# Tuning a nanobody against a Flavobacterium LprI family protein

One tyrosine stands out on the helical face of our target, a lysozyme inhibitor LprI family protein from Flavobacterium. It meets the starting nanobody's CDR3 loop through both aromatic packing and a hydrogen bond to the loop's backbone. All structures and binding effects here are predicted by computation, and none is measured.

Target sequence: MSAQTQAEMNKSAYEDFKKADAELNRYYKKIIDVLDVNEKQLMVKAQKDWLKFRDSHCNFEIEQYKGGSISPLIFSTCLTERTNARIEDFKTILQDMNK

Starting nanobody: QVQLQESGGGLVQAGGSLRLSCAASGREIYIYEMGWYRQAPGKERELVATITSVGFTDYADSVRGRFTIARDNAKNTVYLQMNSLNPEDTAVYYCNAEAYDFDLGRRYDYWGQGTQVTVSS

Here is the predicted structure of the unmutated complex.
Amino acid sequence: MSAQTQAEMNKSAYEDFKKADAELNRYYKKIIDVLDVNEKQLMVKAQKDWLKFRDSHCNFEIEQYKGGSISPLIFSTCLTERTNARIEDFKTILQDMNK
Amino acid sequence: QVQLQESGGGLVQAGGSLRLSCAASGREIYIYEMGWYRQAPGKERELVATITSVGFTDYADSVRGRFTIARDNAKNTVYLQMNSLNPEDTAVYYCNAEAYDFDLGRRYDYWGQGTQVTVSS
Repeated sequence: MSAQTQAEMNKSAYEDFKKADAELNRYYKKIIDVLDVNEKQLMVKAQKDWLKFRDSHCNFEIEQYKGGSISPLIFSTCLTERTNARIEDFKTILQDMNK
Repeated sequence: QVQLQESGGGLVQAGGSLRLSCAASGREIYIYEMGWYRQAPGKERELVATITSVGFTDYADSVRGRFTIARDNAKNTVYLQMNSLNPEDTAVYYCNAEAYDFDLGRRYDYWGQGTQVTVSS
């Protein structure tokens, strides 16, 4: 195995984030497909606000690395961590709906 | 739904510069990625550059170092600065936006109508 460059690691971390984001949207669709109109409006707003939080929170986390070659890796990792946590929230919501 | 409004194309001499703009409008939509594709006569449409809402960019090898994509998220607008243009850059340039519709829980690709860029020798 050859050693990965920083650019290769940054790209790999971004691809991992894209996978997590796609999985999040898959769970999101499962939820909205079974909500009534009022519940759906609330969930749509909640998810849009959460996306803004994810972006702003991770921009805060990488501020100390701004300009460094490792900054994109840390940013993508932060996005993935926040996204996985939201997926767990959605799994709980779906589980509660099935009861 | 997203509507894309392109501007900035035209005729330019080789070595010159142009700046393309594309503004997206829509409600209840999160735009994940915006970018530019181009199609020269008799060729397939090809990627030029893309940028995500979080700032990650991708460029075709043929334009890397000469073109720069930038995005203003507040305006849902993407820009393509094209420097050191050569005749092989002549094409119709199309704006693209990949958006997620949170009401429908679906992803859509949206395309502009295209703007002509012509680079003369």

Numbering runs sequentially along each chain, not by an antibody scheme, and residues belong to the binder unless identified as the target's. That tyrosine is target Y28, touched by Y100 and F102. In CDR1, E28 pairs with target K48 and Y30 rests on target L51, while CDR2 covers target Y14, P72, F75 and L79. Each trial modifies the incumbent, the best design so far.

## Trial 1: Y100R

With Y100R, the binder's predicted affinity falls sharply. The tyrosine lies against target N25 and Y28, whereas the arginine variant cannot be placed reliably, leaving no new contacts to read. A flexible cation is plausibly a poor substitute for a flat ring here.

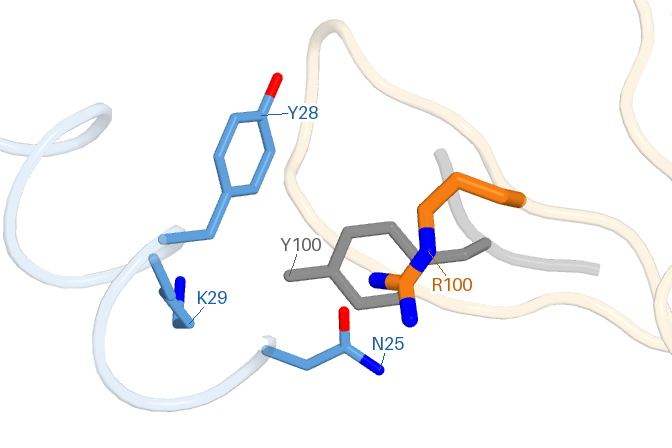
Y100R beside target N25, Y28 and K29, with the old side chain gray, the new one orange and target residues blue. Here and below, any dashes link polar atoms that lie close in one sampled model; the text counts only contacts that most of the models share.

## Trial 2: Y30R

Relative to the incumbent, Y30R leaves the modelled association essentially unaltered. Arginine keeps the packing against target L51 and trades a hydrogen bond to target D55 for a salt bridge with target D21, while F56 gains contact with target K11. It also approaches the like charge of target R54, so gains and costs may cancel. Y30 stays.

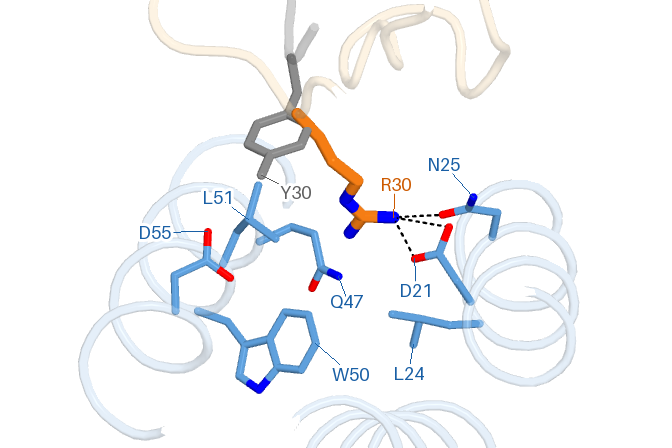
Y30R with target D21, L51 and D55.

## Trial 3: E28W

Carrying E28W, the binder is predicted to bind worse than the incumbent. Tryptophan spreads over target V44, K45 and K48 but gives up the salt bridge to that last lysine. On this lysine-rich stretch, added surface apparently cannot replace a complementary charge.

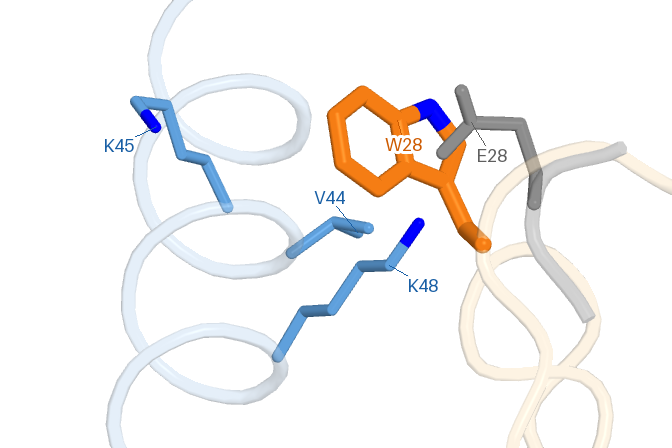
E28W with target V44, K45 and K48.

## Trial 4: F56E

F56E yields a looser predicted binder. Phenylalanine touches target Y14 and P72; glutamate keeps the proline contact and hydrogen-bonds to target N10, but leaves the tyrosine. F102 also slips off target K48. One possible cost is stripping water from a charge that finds no salt bridge.

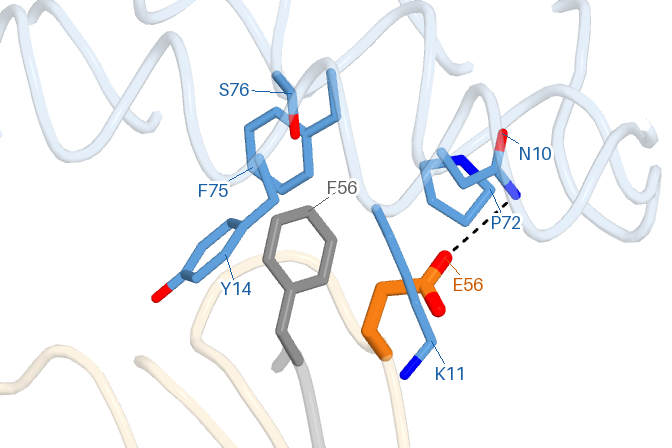
F56E with target N10, Y14 and P72.

## Trial 5: E28M

With E28M, computed affinity drops steeply. Methionine cannot form the salt bridge with target K48, and no trustworthy bound arrangement emerges. Both neutral replacements at this position lose ground, suggesting that the acid matters, though the contacts do not explain why methionine fares worse than tryptophan.

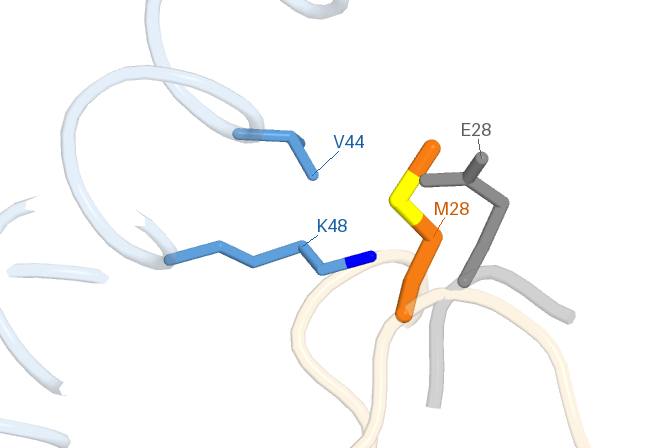
E28M with target V44 and K48.

## Trial 6: G105E

Relative to the incumbent, G105E weakens the predicted association. Glycine only grazes target K29 and I32, while glutamate packs against that isoleucine and forms salt bridges with target K29 and K40. E28 also gains a pairing with target K52. However, the new acid sits near target D33, and D103 loses its backbone hydrogen bond to target K40. These costs, perhaps with the loss of glycine's flexibility, seem to outweigh the added ion pairs.

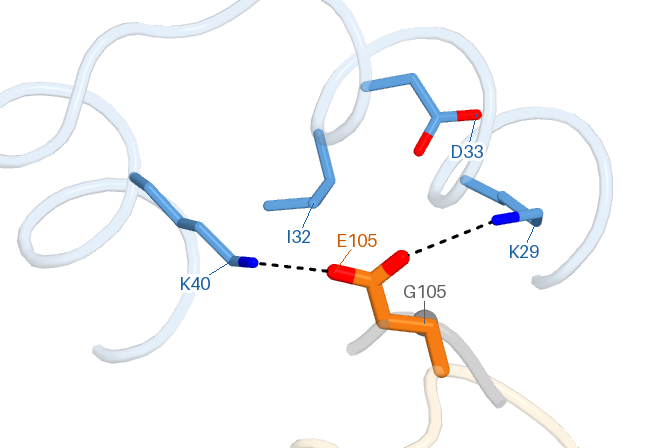
G105E with target K29, I32, D33 and K40.

## Trial 7: V54M/R106Y

Carrying V54M/R106Y, the binder is expected to bind less well than the incumbent. Methionine retains valine's contact with target F75 but loses target L79. Tyrosine settles against target K29, where arginine has no lasting partner. Either mutation could be responsible, and the starting design remains the incumbent.

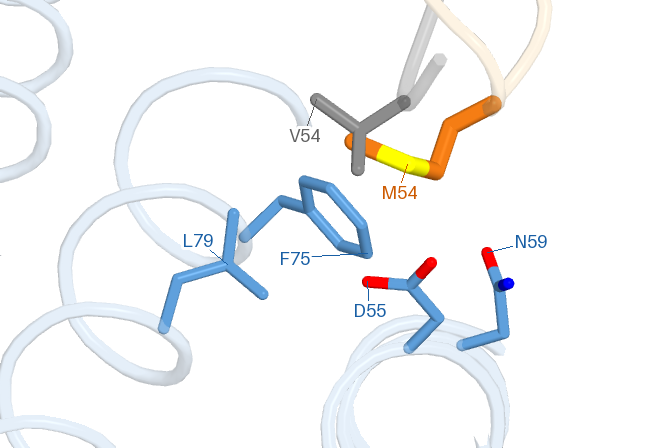
V54M with target F75 and L79.

## Trial 8: F102L/D103E

F102L/D103E yields a far tighter predicted binder. Leucine preserves the backbone hydrogen bond to target Y28 and the packing against target Y28, Q47, K48 and L51, dropping only target V44. E103 keeps the backbone hydrogen bond to target K40, and Y30 now presses against target D55.

The contacts change little for so large a gain. A smaller hydrophobe may seat the loop more comfortably, or the longer acid may better suit nearby target lysines, but we cannot divide the credit. Both mutations enter the new incumbent.

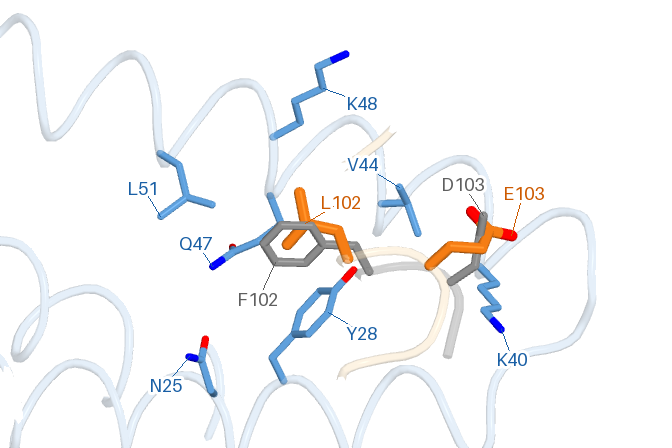
F102L/D103E with target Y28, K40, V44, Q47, K48 and L51.

## Trial 9: E103Y

With E103Y, predicted affinity stays about where it is. The backbone hydrogen bond to target K40 survives and the ring adds packing on that lysine, while R106 comes near the like charge of target K29. A contact made through the backbone plausibly tolerates different side chains. E103 is retained.

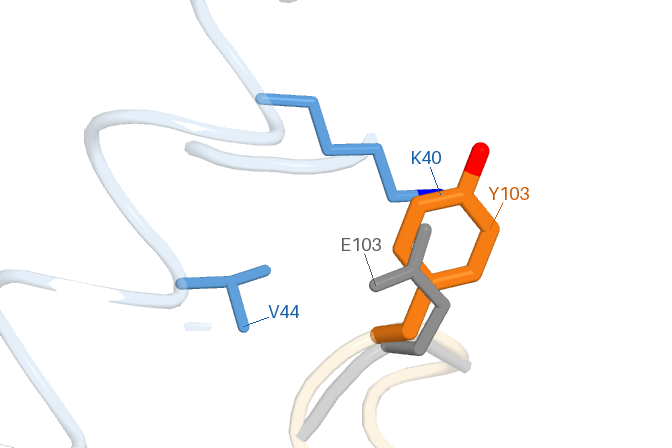
E103Y with target K40 and V44.

## Trial 10: L102P/L104F

Relative to the incumbent, L102P/L104F greatly weakens the modelled association. Proline keeps the backbone hydrogen bond to target Y28 but no longer reaches target L51, and position 104 still just brushes target K29 and I32. Y100 loses its packing on target Y28, E28 shifts from target V44 toward target K52, and F56 picks up target K11. Proline may distort the loop, although its effect is not isolated.

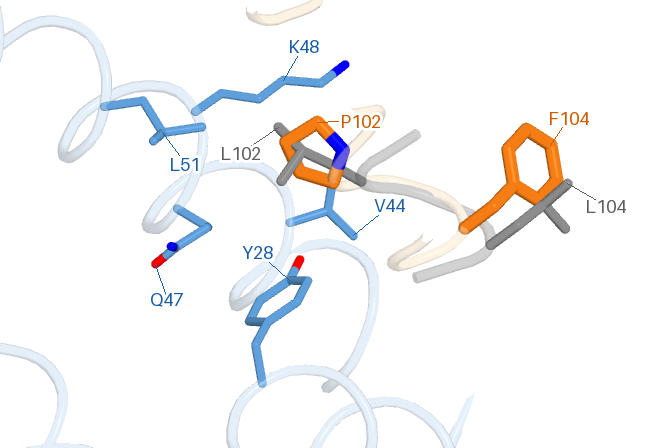
L102P/L104F with target Y28, Q47, K48 and L51.

## Trial 11: Y100Q/L102E

Carrying Y100Q/L102E, the binder is predicted to bind far worse than the incumbent. The side chains that pack around target Y28 both become strongly polar, and the variant has no dependable placement. Loss of nonpolar packing is a reasonable explanation, with each mutation's share unknown.

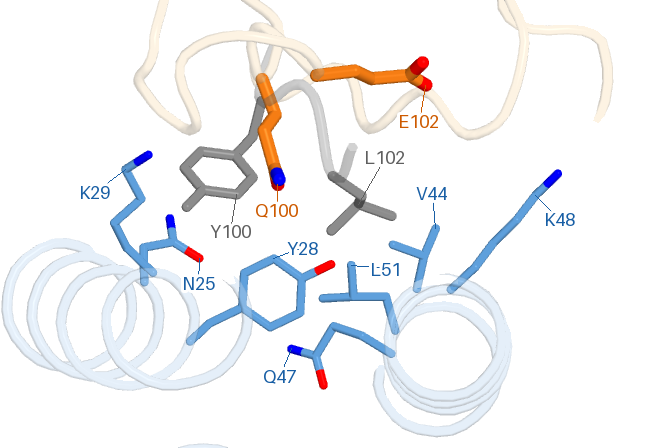
Y100Q/L102E laid onto the earlier design's pose, with target N25, Y28, K48 and L51.

## Trial 12: F56L

F56L yields a tighter predicted binder. Leucine touches target N10, Y14 and P72, just as phenylalanine does in the incumbent, and E98 gains a salt bridge with target K18. The local contacts do not explain the gain, though a smaller side chain may fit the same patch more easily. L56 is carried forward.

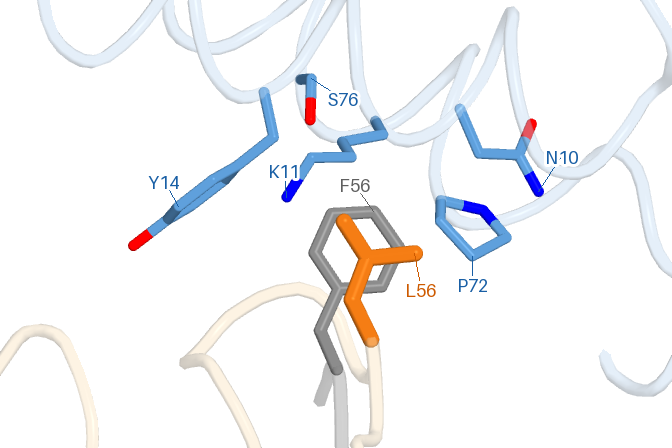
F56L with target N10, Y14 and P72.

## Trial 13: L102H

With L102H, computed affinity falls. Histidine holds on to target Y28 and L51 but exchanges packing on target K48 for target Q47. Y30 loses its hold on target D55, and E28 leaves target V44. New polar links, from E28 to target K52, E103 to target K48 and Y32 to target Y14, evidently do not compensate. This position seems to prefer leucine's shape and nonpolar character.

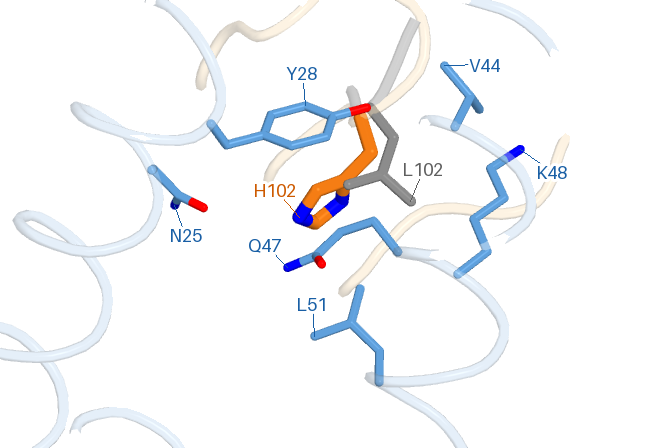
L102H with target Y28, Q47, K48 and L51.

## Trial 14: T52M/L56Y

Relative to the incumbent, T52M/L56Y weakens the predicted association. Methionine lies against target Y14 as threonine does. Tyrosine keeps target Y14 and P72 but loses target N10, and the bridge from E98 to target K18 disappears. Extra bulk may crowd this patch, though neither mutation is tested alone.

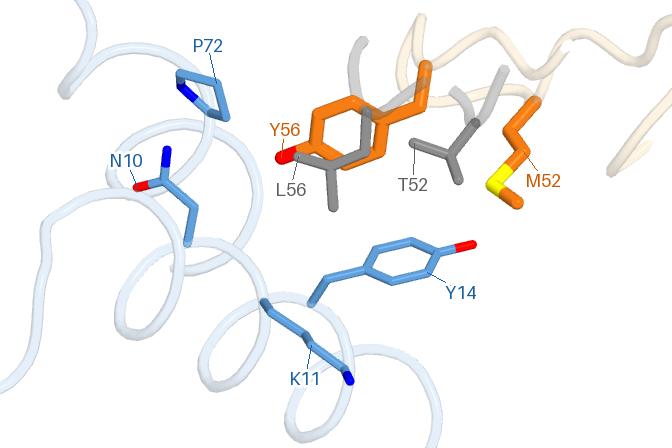
T52M/L56Y with target N10, Y14 and P72.

## Trial 15: L56N

Carrying L56N, the binder is expected to bind much like the incumbent. Asparagine gives up target Y14 and P72, but stays against target N10 and hydrogen-bonds to its backbone. A compact, neutral side chain can apparently trade packing for a polar contact here. L56 stays.

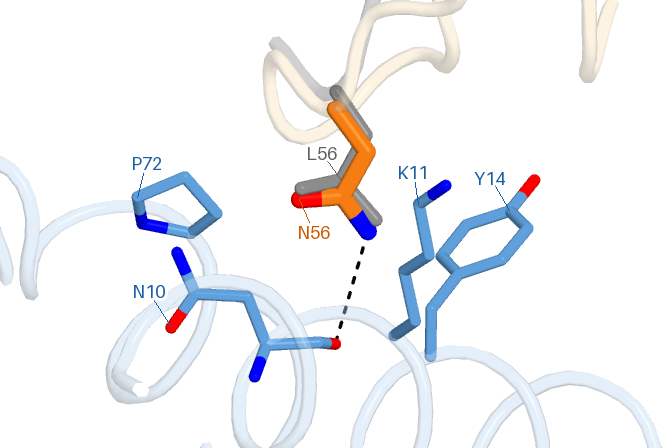
L56N with target N10, Y14 and P72.

## Trial 16: V54L

V54L yields a looser binder in the prediction. Leucine adds target L79 to valine's contacts with target Y14 and F75, and R107 pairs with target D21. Yet L56 loses target N10 and E98 loses target K18, suggesting that the larger side chain shifts how the binder sits.

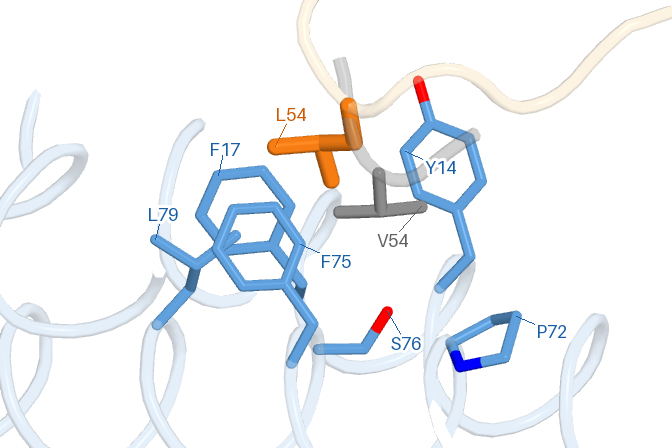
V54L with target Y14, F75 and L79.

## Trial 17: V54G

With V54G, modelled affinity is roughly unchanged. Glycine leaves target Y14 and only skims target F75, while D58 gains a salt bridge with target K11. Valine's packing may be worth little, or the new bridge may offset its loss. V54 is retained.

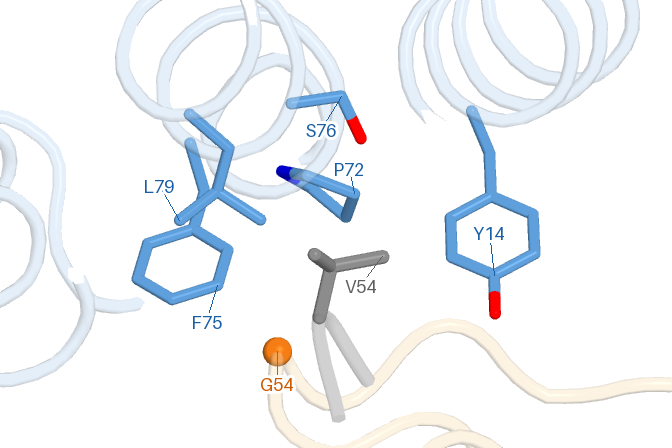
V54G with target Y14 and F75.

## Trial 18: S53L

Relative to the incumbent, S53L strengthens the predicted association. Serine makes only glancing contact with target F75, whereas leucine reaches target F17. Hydrogen bonds appear from Y30 to target R54 and from E33 to target Y14, although E98 loses its bridge to target K18. Covering an aromatic ring with a hydrophobic side chain plausibly drives the gain, and L53 is kept.

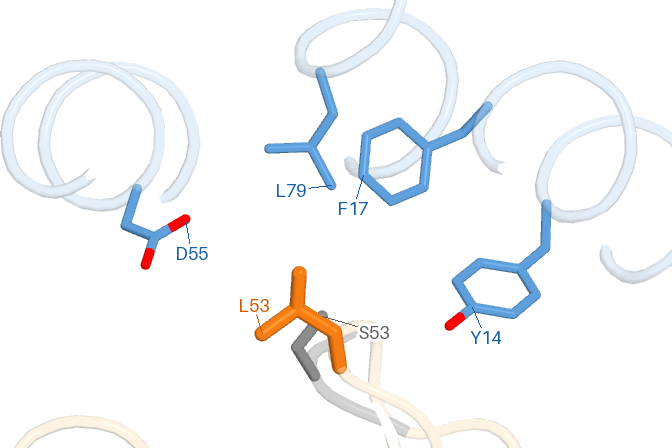
S53L with target Y14, F17 and L79.

## The final design: S53L/F56L/F102L/D103E

The best design overall carries S53L/F56L/F102L/D103E. It is predicted to bind far better than the starting nanobody, with a confidently modelled interface.

Final sequence: QVQLQESGGGLVQAGGSLRLSCAASGREIYIYEMGWYRQAPGKERELVATITLVGLTDYADSVRGRFTIARDNAKNTVYLQMNSLNPEDTAVYYCNAEAYDLELGRRYDYWGQGTQVTVSS

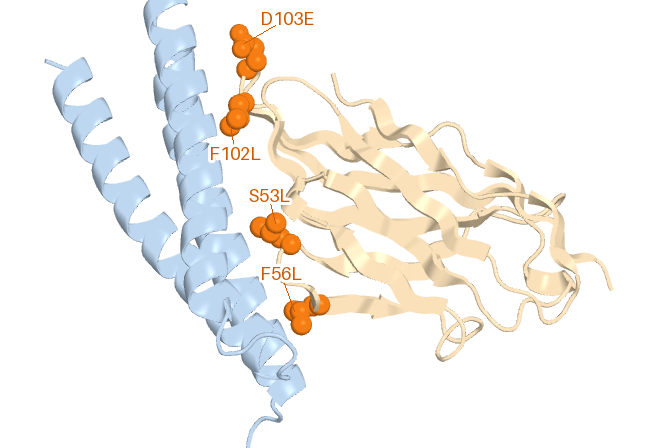
The whole final complex, with the target pale blue, the binder pale orange and the S53L/F56L/F102L/D103E side chains as orange spheres.

## What this target wants from a binder

Around target Y28, the predictions favor tyrosine at binder position 100 and leucine at 102. Variants with arginine or glutamine at 100, or histidine, proline or glutamate at 102, all fare worse, though several are paired mutations. Position 103 holds target K40 through a backbone hydrogen bond and accepts glutamate or tyrosine, while 105 does better as glycine than as an acid near target D33.

In CDR1, they favor an acid at 28 facing target K48. Position 30 accepts tyrosine or arginine against target L51, and Y32, never varied, hydrogen-bonds to target D21 and N25.

In CDR2, they favor leucine at 53 against target F17, nothing larger than valine at 54, and a compact, neutral leucine or asparagine at 56. Avoid adding bulk or charge merely to make more contacts, since several such variants lose existing interactions and are predicted to bind less well.